# A nanobody against an Odoribacteraceae peptidase-domain protein

We start with a nanobody, modelled against a peptidase S24/S26A/S26B/S26C domain-containing protein from Odoribacteraceae. All structures and outcomes here are computed, and none has been tested by experiment. Numbering runs sequentially along each chain and follows no antibody scheme.

The target, possibly one domain of the full protein: MKTVSNLLLEEAIAVLQEGKNVSLYIRGNSMFPFLRDGKDILELCPPGDRALGRGDVVLFRYGGKLLLHRIIALRGEYFIMQGDGCWQNKEKAVRSDIFAILFAVRYPDGRIRHCQSFTWRFYSALWFHLRFIRRYVLAVLRRI

The starting nanobody: EVQLVESGGGLVQAGGSLRLSCVASGIISNLKDMAWYRQPPGNERDWVATIFYDNTFYADSVKGRFTVSRDNAKNTLYLQMNSLEPEDTATYYCWDVDKEIWGQGTLVTVSS

A model of the two together, with the target as the first chain:
Amino acid sequence: MKTVSNLLLEEAIAVLQEGKNVSLYIRGNSMFPFLRDGKDILELCPPGDRALGRGDVVLFRYGGKLLLHRIIALRGEYFIMQGDGCWQNKEKAVRSDIFAILFAVRYPDGRIRHCQSFTWRFYSALWFHLRFIRRYVLAVLRRI
Amino acid sequence: EVQLVESGGGLVQAGGSLRLSCVASGIISNLKDMAWYRQPPGNERDWVATIFYDNTFYADSVKGRFTVSRDNAKNTLYLQMNSLEPEDTATYYCWDVDKEIWGQGTLVTVSS
């Protein structure tokens, strides 16, 4: 796990820094319920000159680890991130620590969801506003 | 009001090529995040390709054969379709990713 996963992620960053897109399977449940471990395919692209804002899902480095979490706030030159499946922990990073934006999610049945669509942005905003009850909502969603 | 109008569809033999156009009218403006979908007869719409700023993405079934591009001066999105197969027969739609607006569609029929 460690050697294969770390190598693949660092190779993905190198490809992204060359301006190219990367497709990855998600690992972990920090973005549940929007992204499911081992099932969903992440379509990542370099952010380029695109303005990053609240609701965007980004690949970034934090504490020596690579994480894929949602931007929930901007504070000066810092971006504040939190996983959708998390209700406590937050991360802080500068623009140079952000390597990619999630553009789309492909599902096992072949459907695709574009992360810039109104529907995606609407449910992302709703999830943000439900953050105060998130642990209870997640407990329910995980049982069904 | 914003409208998307596709054109360029028609009947073509397998192995042939077609170029589809999608012209945006009104204040749709930037054509930054646009996609092509297709609906085969009797089936649901399937994703074909997306252009996202300077990045392009393709469904596996069309990768290497289809190319999406745009001309912002003409407010037009293109889909160049090469090496067409009968399985490519469908009504092709352009779609504004941000506004979730569909065009009216243009029929492509690929004969064997």

The binder's CDR2 lies across strands and loops of the target. Its Phe52 packs against target Cys45, Arg50, Phe103 and Gln116, and its Thr50 touches Phe103 and hydrogen-bonds to His114. Binder Tyr53 rests on Arg50, Asn55 on Asn21, and Phe57 on Asn21 and Phe103.

In CDR3, binder Trp95 and Val97 meet target His114, while Asp98 and Glu100 reach a helix bearing Phe118, Thr119 and Arg121. Asp33 in CDR1 forms a salt bridge with target Arg50, and framework Trp47 leans on target Ile112.

Every substitution is in the binder, and we compare each mutant with the reference, meaning the best design so far.

1. F52Y, compared with the reference, produces looser predicted binding. Phe52 sits among target Cys45, Arg50, Phe103 and Gln116, and tyrosine adds a hydroxyl to the tip of that ring. The mutant cannot be placed on the target with confidence, so we have no new contacts to explain the loss. We keep the starting design.

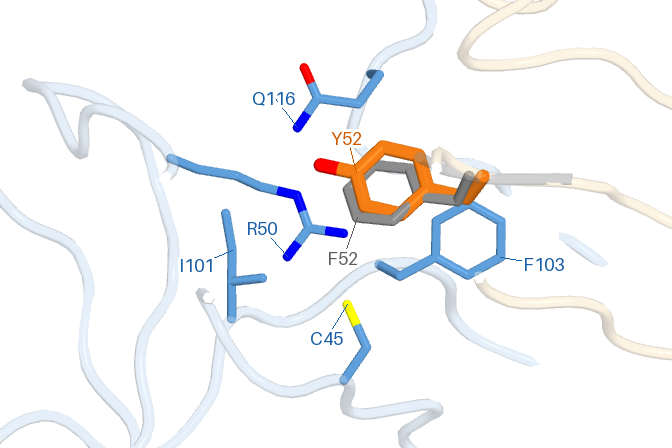
F52Y near target Cys45, Arg50, Phe103 and Gln116, with the old side chain gray, the new one orange and target residues blue. The close-ups each come from a single predicted structure, whose polar contacts are dashed; the text goes by what most predictions agree on, which may be fewer bonds.

2. V97W+D98N points to a possible loss of affinity in the prediction. Val97 fits against target His114, Gln116 and Ser117, while Asp98 has a salt bridge to Arg121 and a backbone hydrogen bond to Phe118. The mutant has no reliable pose. Tryptophan may be too bulky, and asparagine lacks the charge for the bridge, but we cannot separate the two effects. Neither is kept.

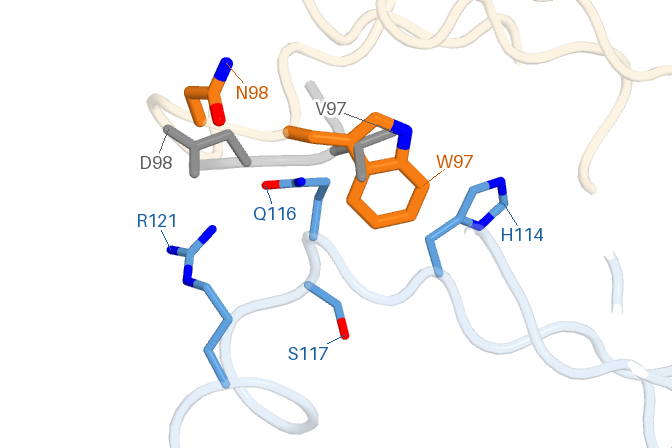
V97W+D98N beside target His114, Gln116, Ser117 and Arg121.

3. In this model, W95S appears to leave the binder worse at binding the target. Trp95 lays its broad ring against target His114, a surface that little serine probably cannot replace. The position of the mutant is uncertain, and Trp95 stays.

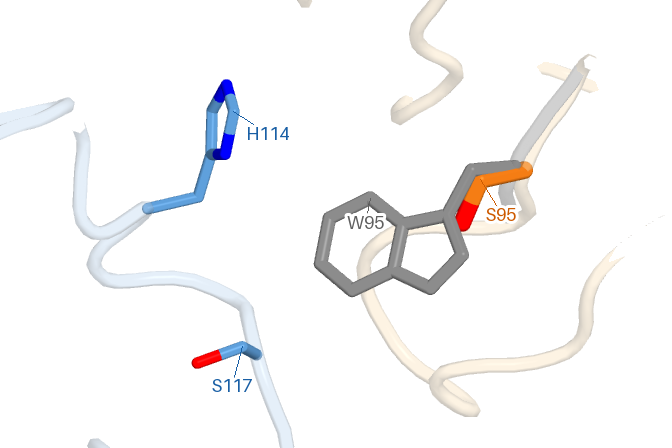
W95S with target His114 and Ser117.

4. For N55T, the predicted outcome is a loss of affinity. Asn55 touches target Asn21, in a loop. Threonine is also polar, but it branches close to the backbone and has less reach, which may suit this spot poorly. With no dependable pose, that remains a guess, and the reference stands.

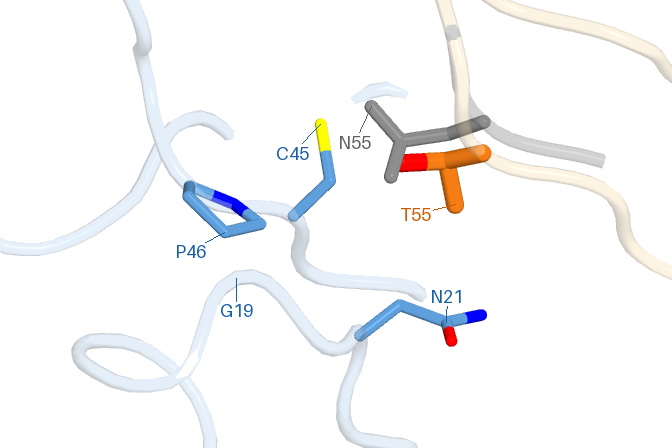
N55T near target Gly19, Asn21, Cys45 and Pro46.

5. The computed consequence of F57L for complex formation is a gain. Phe57 touches target Asn21 and Phe103. Leucine keeps Phe103 and trades Asn21 for Glu43, so a smaller hydrophobic side chain seems to fit these strands better. The gain comes even though binder Asp33 loses its salt bridge to Arg50 and binder Thr50 loses touch with Phe103. This mutant becomes the reference.

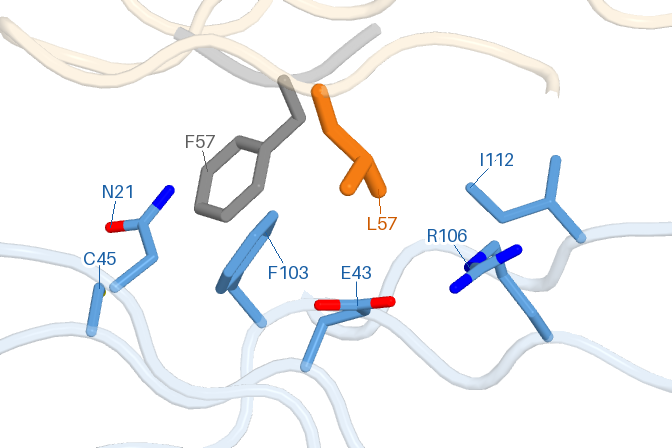
F57L among target Asn21, Glu43, Phe103 and Ile112.

6. Under N55Y+D98E, the predicted affinity moves upward. Where Asn55 touches only target Asn21, tyrosine spreads over Lys20, Asn21, Cys45 and Pro46 and hydrogen-bonds to the backbone of Gly19. Glu98 gives up the salt bridge that Asp98 makes with Arg121, instead packing on Gln116 and making a backbone hydrogen bond to Phe118. Binder Glu100 also gains packing on Thr119. The ring's wider reach is an appealing explanation, but the substitutions arrive together and neither can claim the credit alone. We carry both forward.

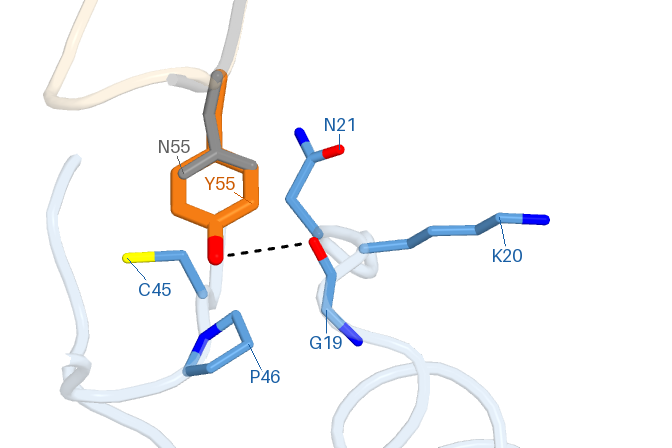
N55Y with target Gly19, Lys20, Asn21, Cys45 and Pro46.

7. Y53D, set against the reference, produces far looser predicted binding. Tyr53 both packs on target Arg50 and hydrogen-bonds to it. You might expect aspartate to pair well with arginine, yet the mutant finds no convincing pose. Arginine's flat, charged end stacks well on aromatic rings, and a short acid may be a poor exchange for that. Tyr53 stays.

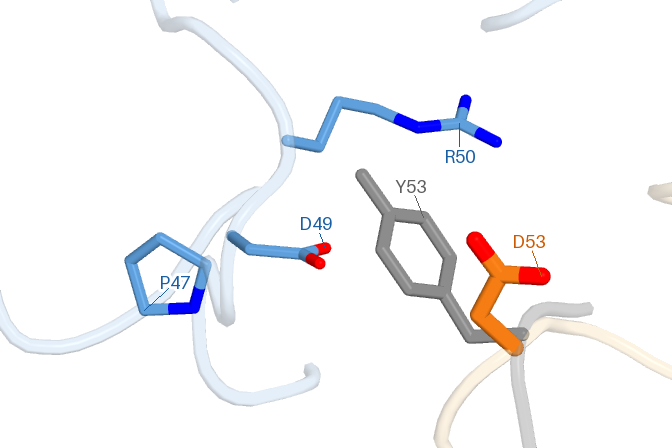
Y53D, laid onto the earlier design's pose, near target Pro47, Asp49 and Arg50.

8. F52Y, now made alongside Tyr55, Leu57 and Glu98, signals a possible gain in predicted affinity. Tyrosine keeps phenylalanine's packing on target Cys45, Phe103 and Gln116 but drops Arg50, and binder Val97 loses Gln116. No new hydrogen bond appears, so the contacts do not explain the gain. Notice that this same substitution does worse in the starting design: its effect evidently depends on the rest of the binder. This mutant is our new reference.

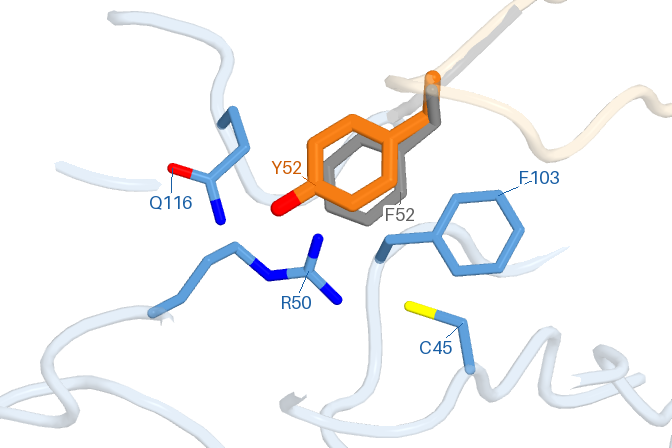
F52Y with target Cys45, Arg50, Phe103 and Gln116.

9. In this model, Y55F+E100N appears to make the binder worse at binding the target. Phe55 keeps tyrosine's packing on target Lys20, Asn21, Cys45 and Pro46. Glu100, however, packs along Ser117, Phe118 and Thr119, hydrogen-bonding to the backbone of the last two and to the Thr119 side chain, and the shorter, neutral Asn100 holds none of this. Target Gln116 also exchanges binder Glu98 for Asp33 and Val97. The lost grip on the helix is the likelier cause, although neither substitution is tested alone. We keep neither.

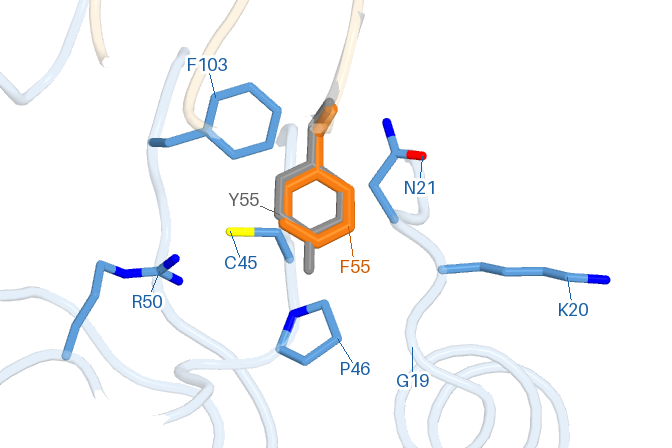
Y55F near target Lys20, Asn21, Cys45 and Pro46.

10. With V97N, the prediction is a loss of affinity. Val97 packs on target His114 and Ser117. Asparagine stays on His114 and even adds a hydrogen bond to it, but lets go of Ser117. Around it, binder Trp95 loses His114, Glu98 loses Gln116, and Glu100 loses its packing on Phe118. The compact valine seems to help seat CDR3 as a whole, and the new bond does not make up for that. Val97 stays.

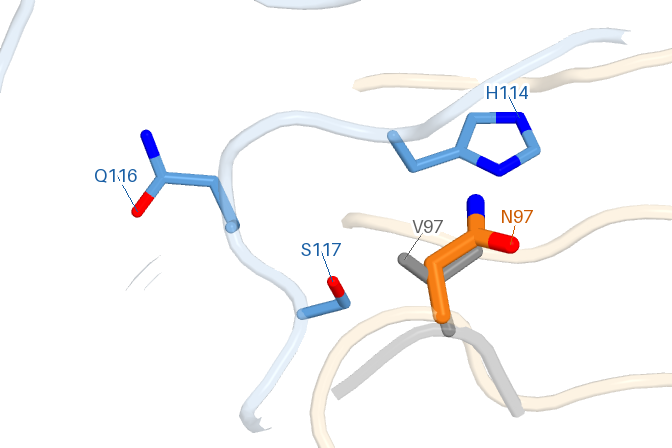
V97N beside target His114, Gln116 and Ser117.

11. For complex formation, Y55L brings a large computed loss. Tyr55 covers target Lys20, Asn21, Cys45 and Pro46, whereas leucine keeps only Asn21 and picks up Phe103. Since phenylalanine preserves the packing and leucine does not, a flat ring seems to matter here more than hydrophobicity alone. The reference is unchanged.

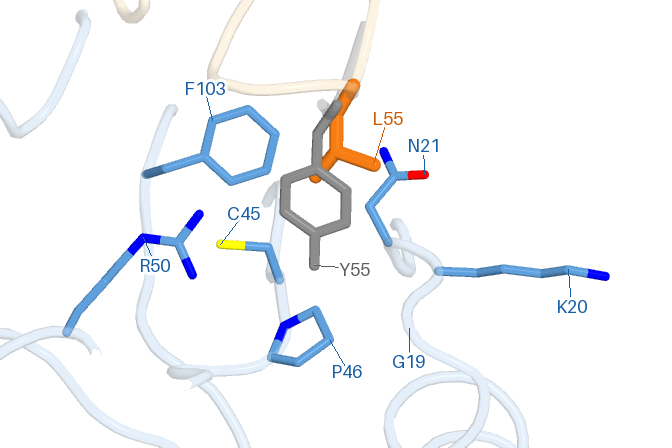
Y55L with target Lys20, Asn21, Cys45, Pro46 and Phe103.

12. Under Y58F, the predicted affinity hardly moves. Tyr58, in CDR2, only grazes target Arg106, and phenylalanine makes no lasting contact. A hydroxyl at the fringe of the interface apparently contributes little. With nothing gained, we retain Tyr58.

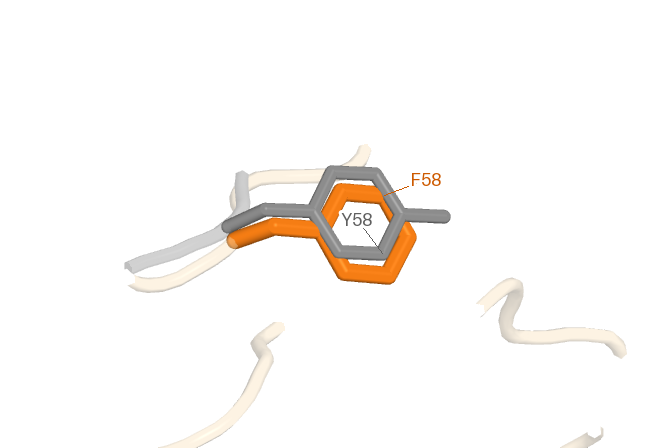
Y58F, with no target residue close enough to be drawn.

13. Y52W+Y53F, compared with the reference, produces much looser predicted binding. Trp52 keeps Tyr52's contacts with target Cys45 and Phe103, but loses Gln116 and reaches Arg50. Next door, Tyr53's packing on Arg50 fades to a faint touch with phenylalanine. The larger ring may crowd its neighbor, or the missing hydroxyl at 53 may matter, and this mutant cannot tell us which. Both tyrosines stay.

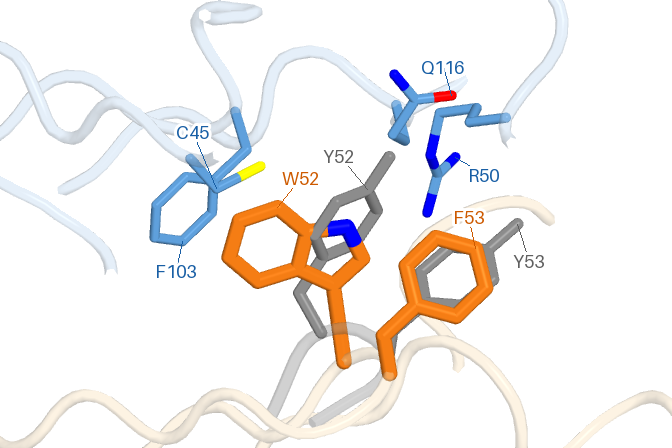
Y52W+Y53F among target Cys45, Arg50, Phe103 and Gln116.

14. L57G points to a possible large loss of affinity in the prediction. Leu57 packs on target Glu43 and Phe103, and glycine, with no side chain, holds neither. The interface rearranges: binder Tyr37 replaces Thr50 as the hydrogen-bond partner of His114, and the backbone of binder Thr56 bonds to Asn21. In CDR3, Val97 takes over Gln116 from Glu98, and Glu100 loses Ser117. So although leucine improves on phenylalanine, position 57 still seems to need hydrophobic bulk. We keep Leu57.

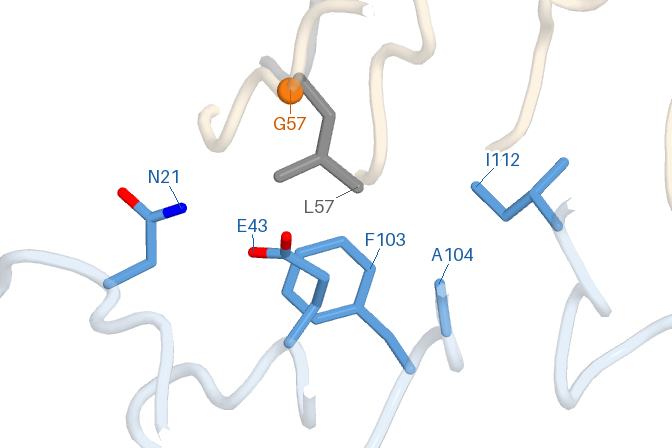
L57G near target Asn21, Glu43, Phe103 and Ala104.

15. In this model, D33N appears to leave the binder no better or worse at binding the target. Asp33 no longer has its original salt bridge and merely brushes target His114 and Gln116, while asparagine brushes only Gln116. The charge seems to have little left to do, and the reference stands.

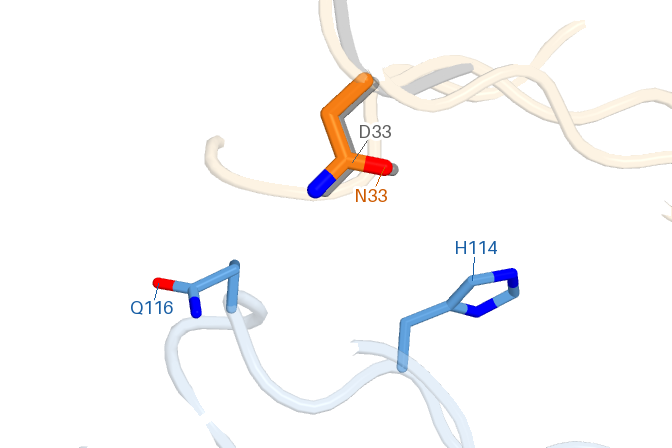
D33N with target His114 and Gln116.

The best design overall is the eighth mutant, which carries F52Y+N55Y+F57L+D98E. It is predicted to bind far better than the starting nanobody, though confidence in its interface is only moderate.

Its sequence: EVQLVESGGGLVQAGGSLRLSCVASGIISNLKDMAWYRQPPGNERDWVATIYYDYTLYADSVKGRFTVSRDNAKNTLYLQMNSLEPEDTATYYCWDVEKEIWGQGTLVTVSS

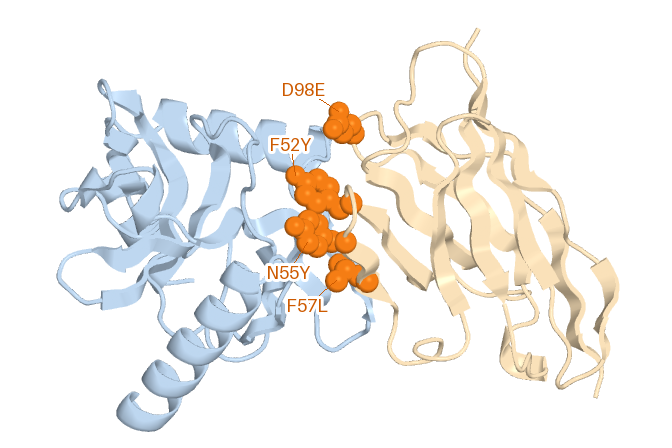
The final complex, with the target pale blue, the binder pale orange and the side chains that differ from the start as orange spheres.

So what does this target want from a binder? In CDR2, the predictions favor an aromatic ring at 55 to span target Lys20, Asn21, Cys45 and Pro46, and a medium hydrophobic side chain, leucine, at 57 against Glu43 and Phe103. They favor tyrosine at 53 on Arg50. Tyrosine at 52 suits Cys45, Phe103 and Gln116, but is preferred only once the other three substitutions are present.

In CDR3, they favor a large ring at 95 and a compact valine at 97 against target His114. Glu98 lies on Gln116, and Glu100 offers a long acidic side chain to the helix at Phe118 and Thr119, though neither position is varied alone. Binder Thr50 on His114, Trp47 on Arg106 and Ile112, and an Asp60 salt bridge to Arg106 complete the interface and remain untested. Positions 33 and 58 tolerate conservative changes.

The predictions argue against threonine or leucine at 55, glycine at 57, aspartate at 53, serine at 95 and asparagine at 97. Tryptophan at 52 or 97 and asparagine at 100 deserve caution, though each is seen only with a second substitution. Above all, the predictions favor keeping well-fitted packing over trading it for a new charge or hydrogen bond.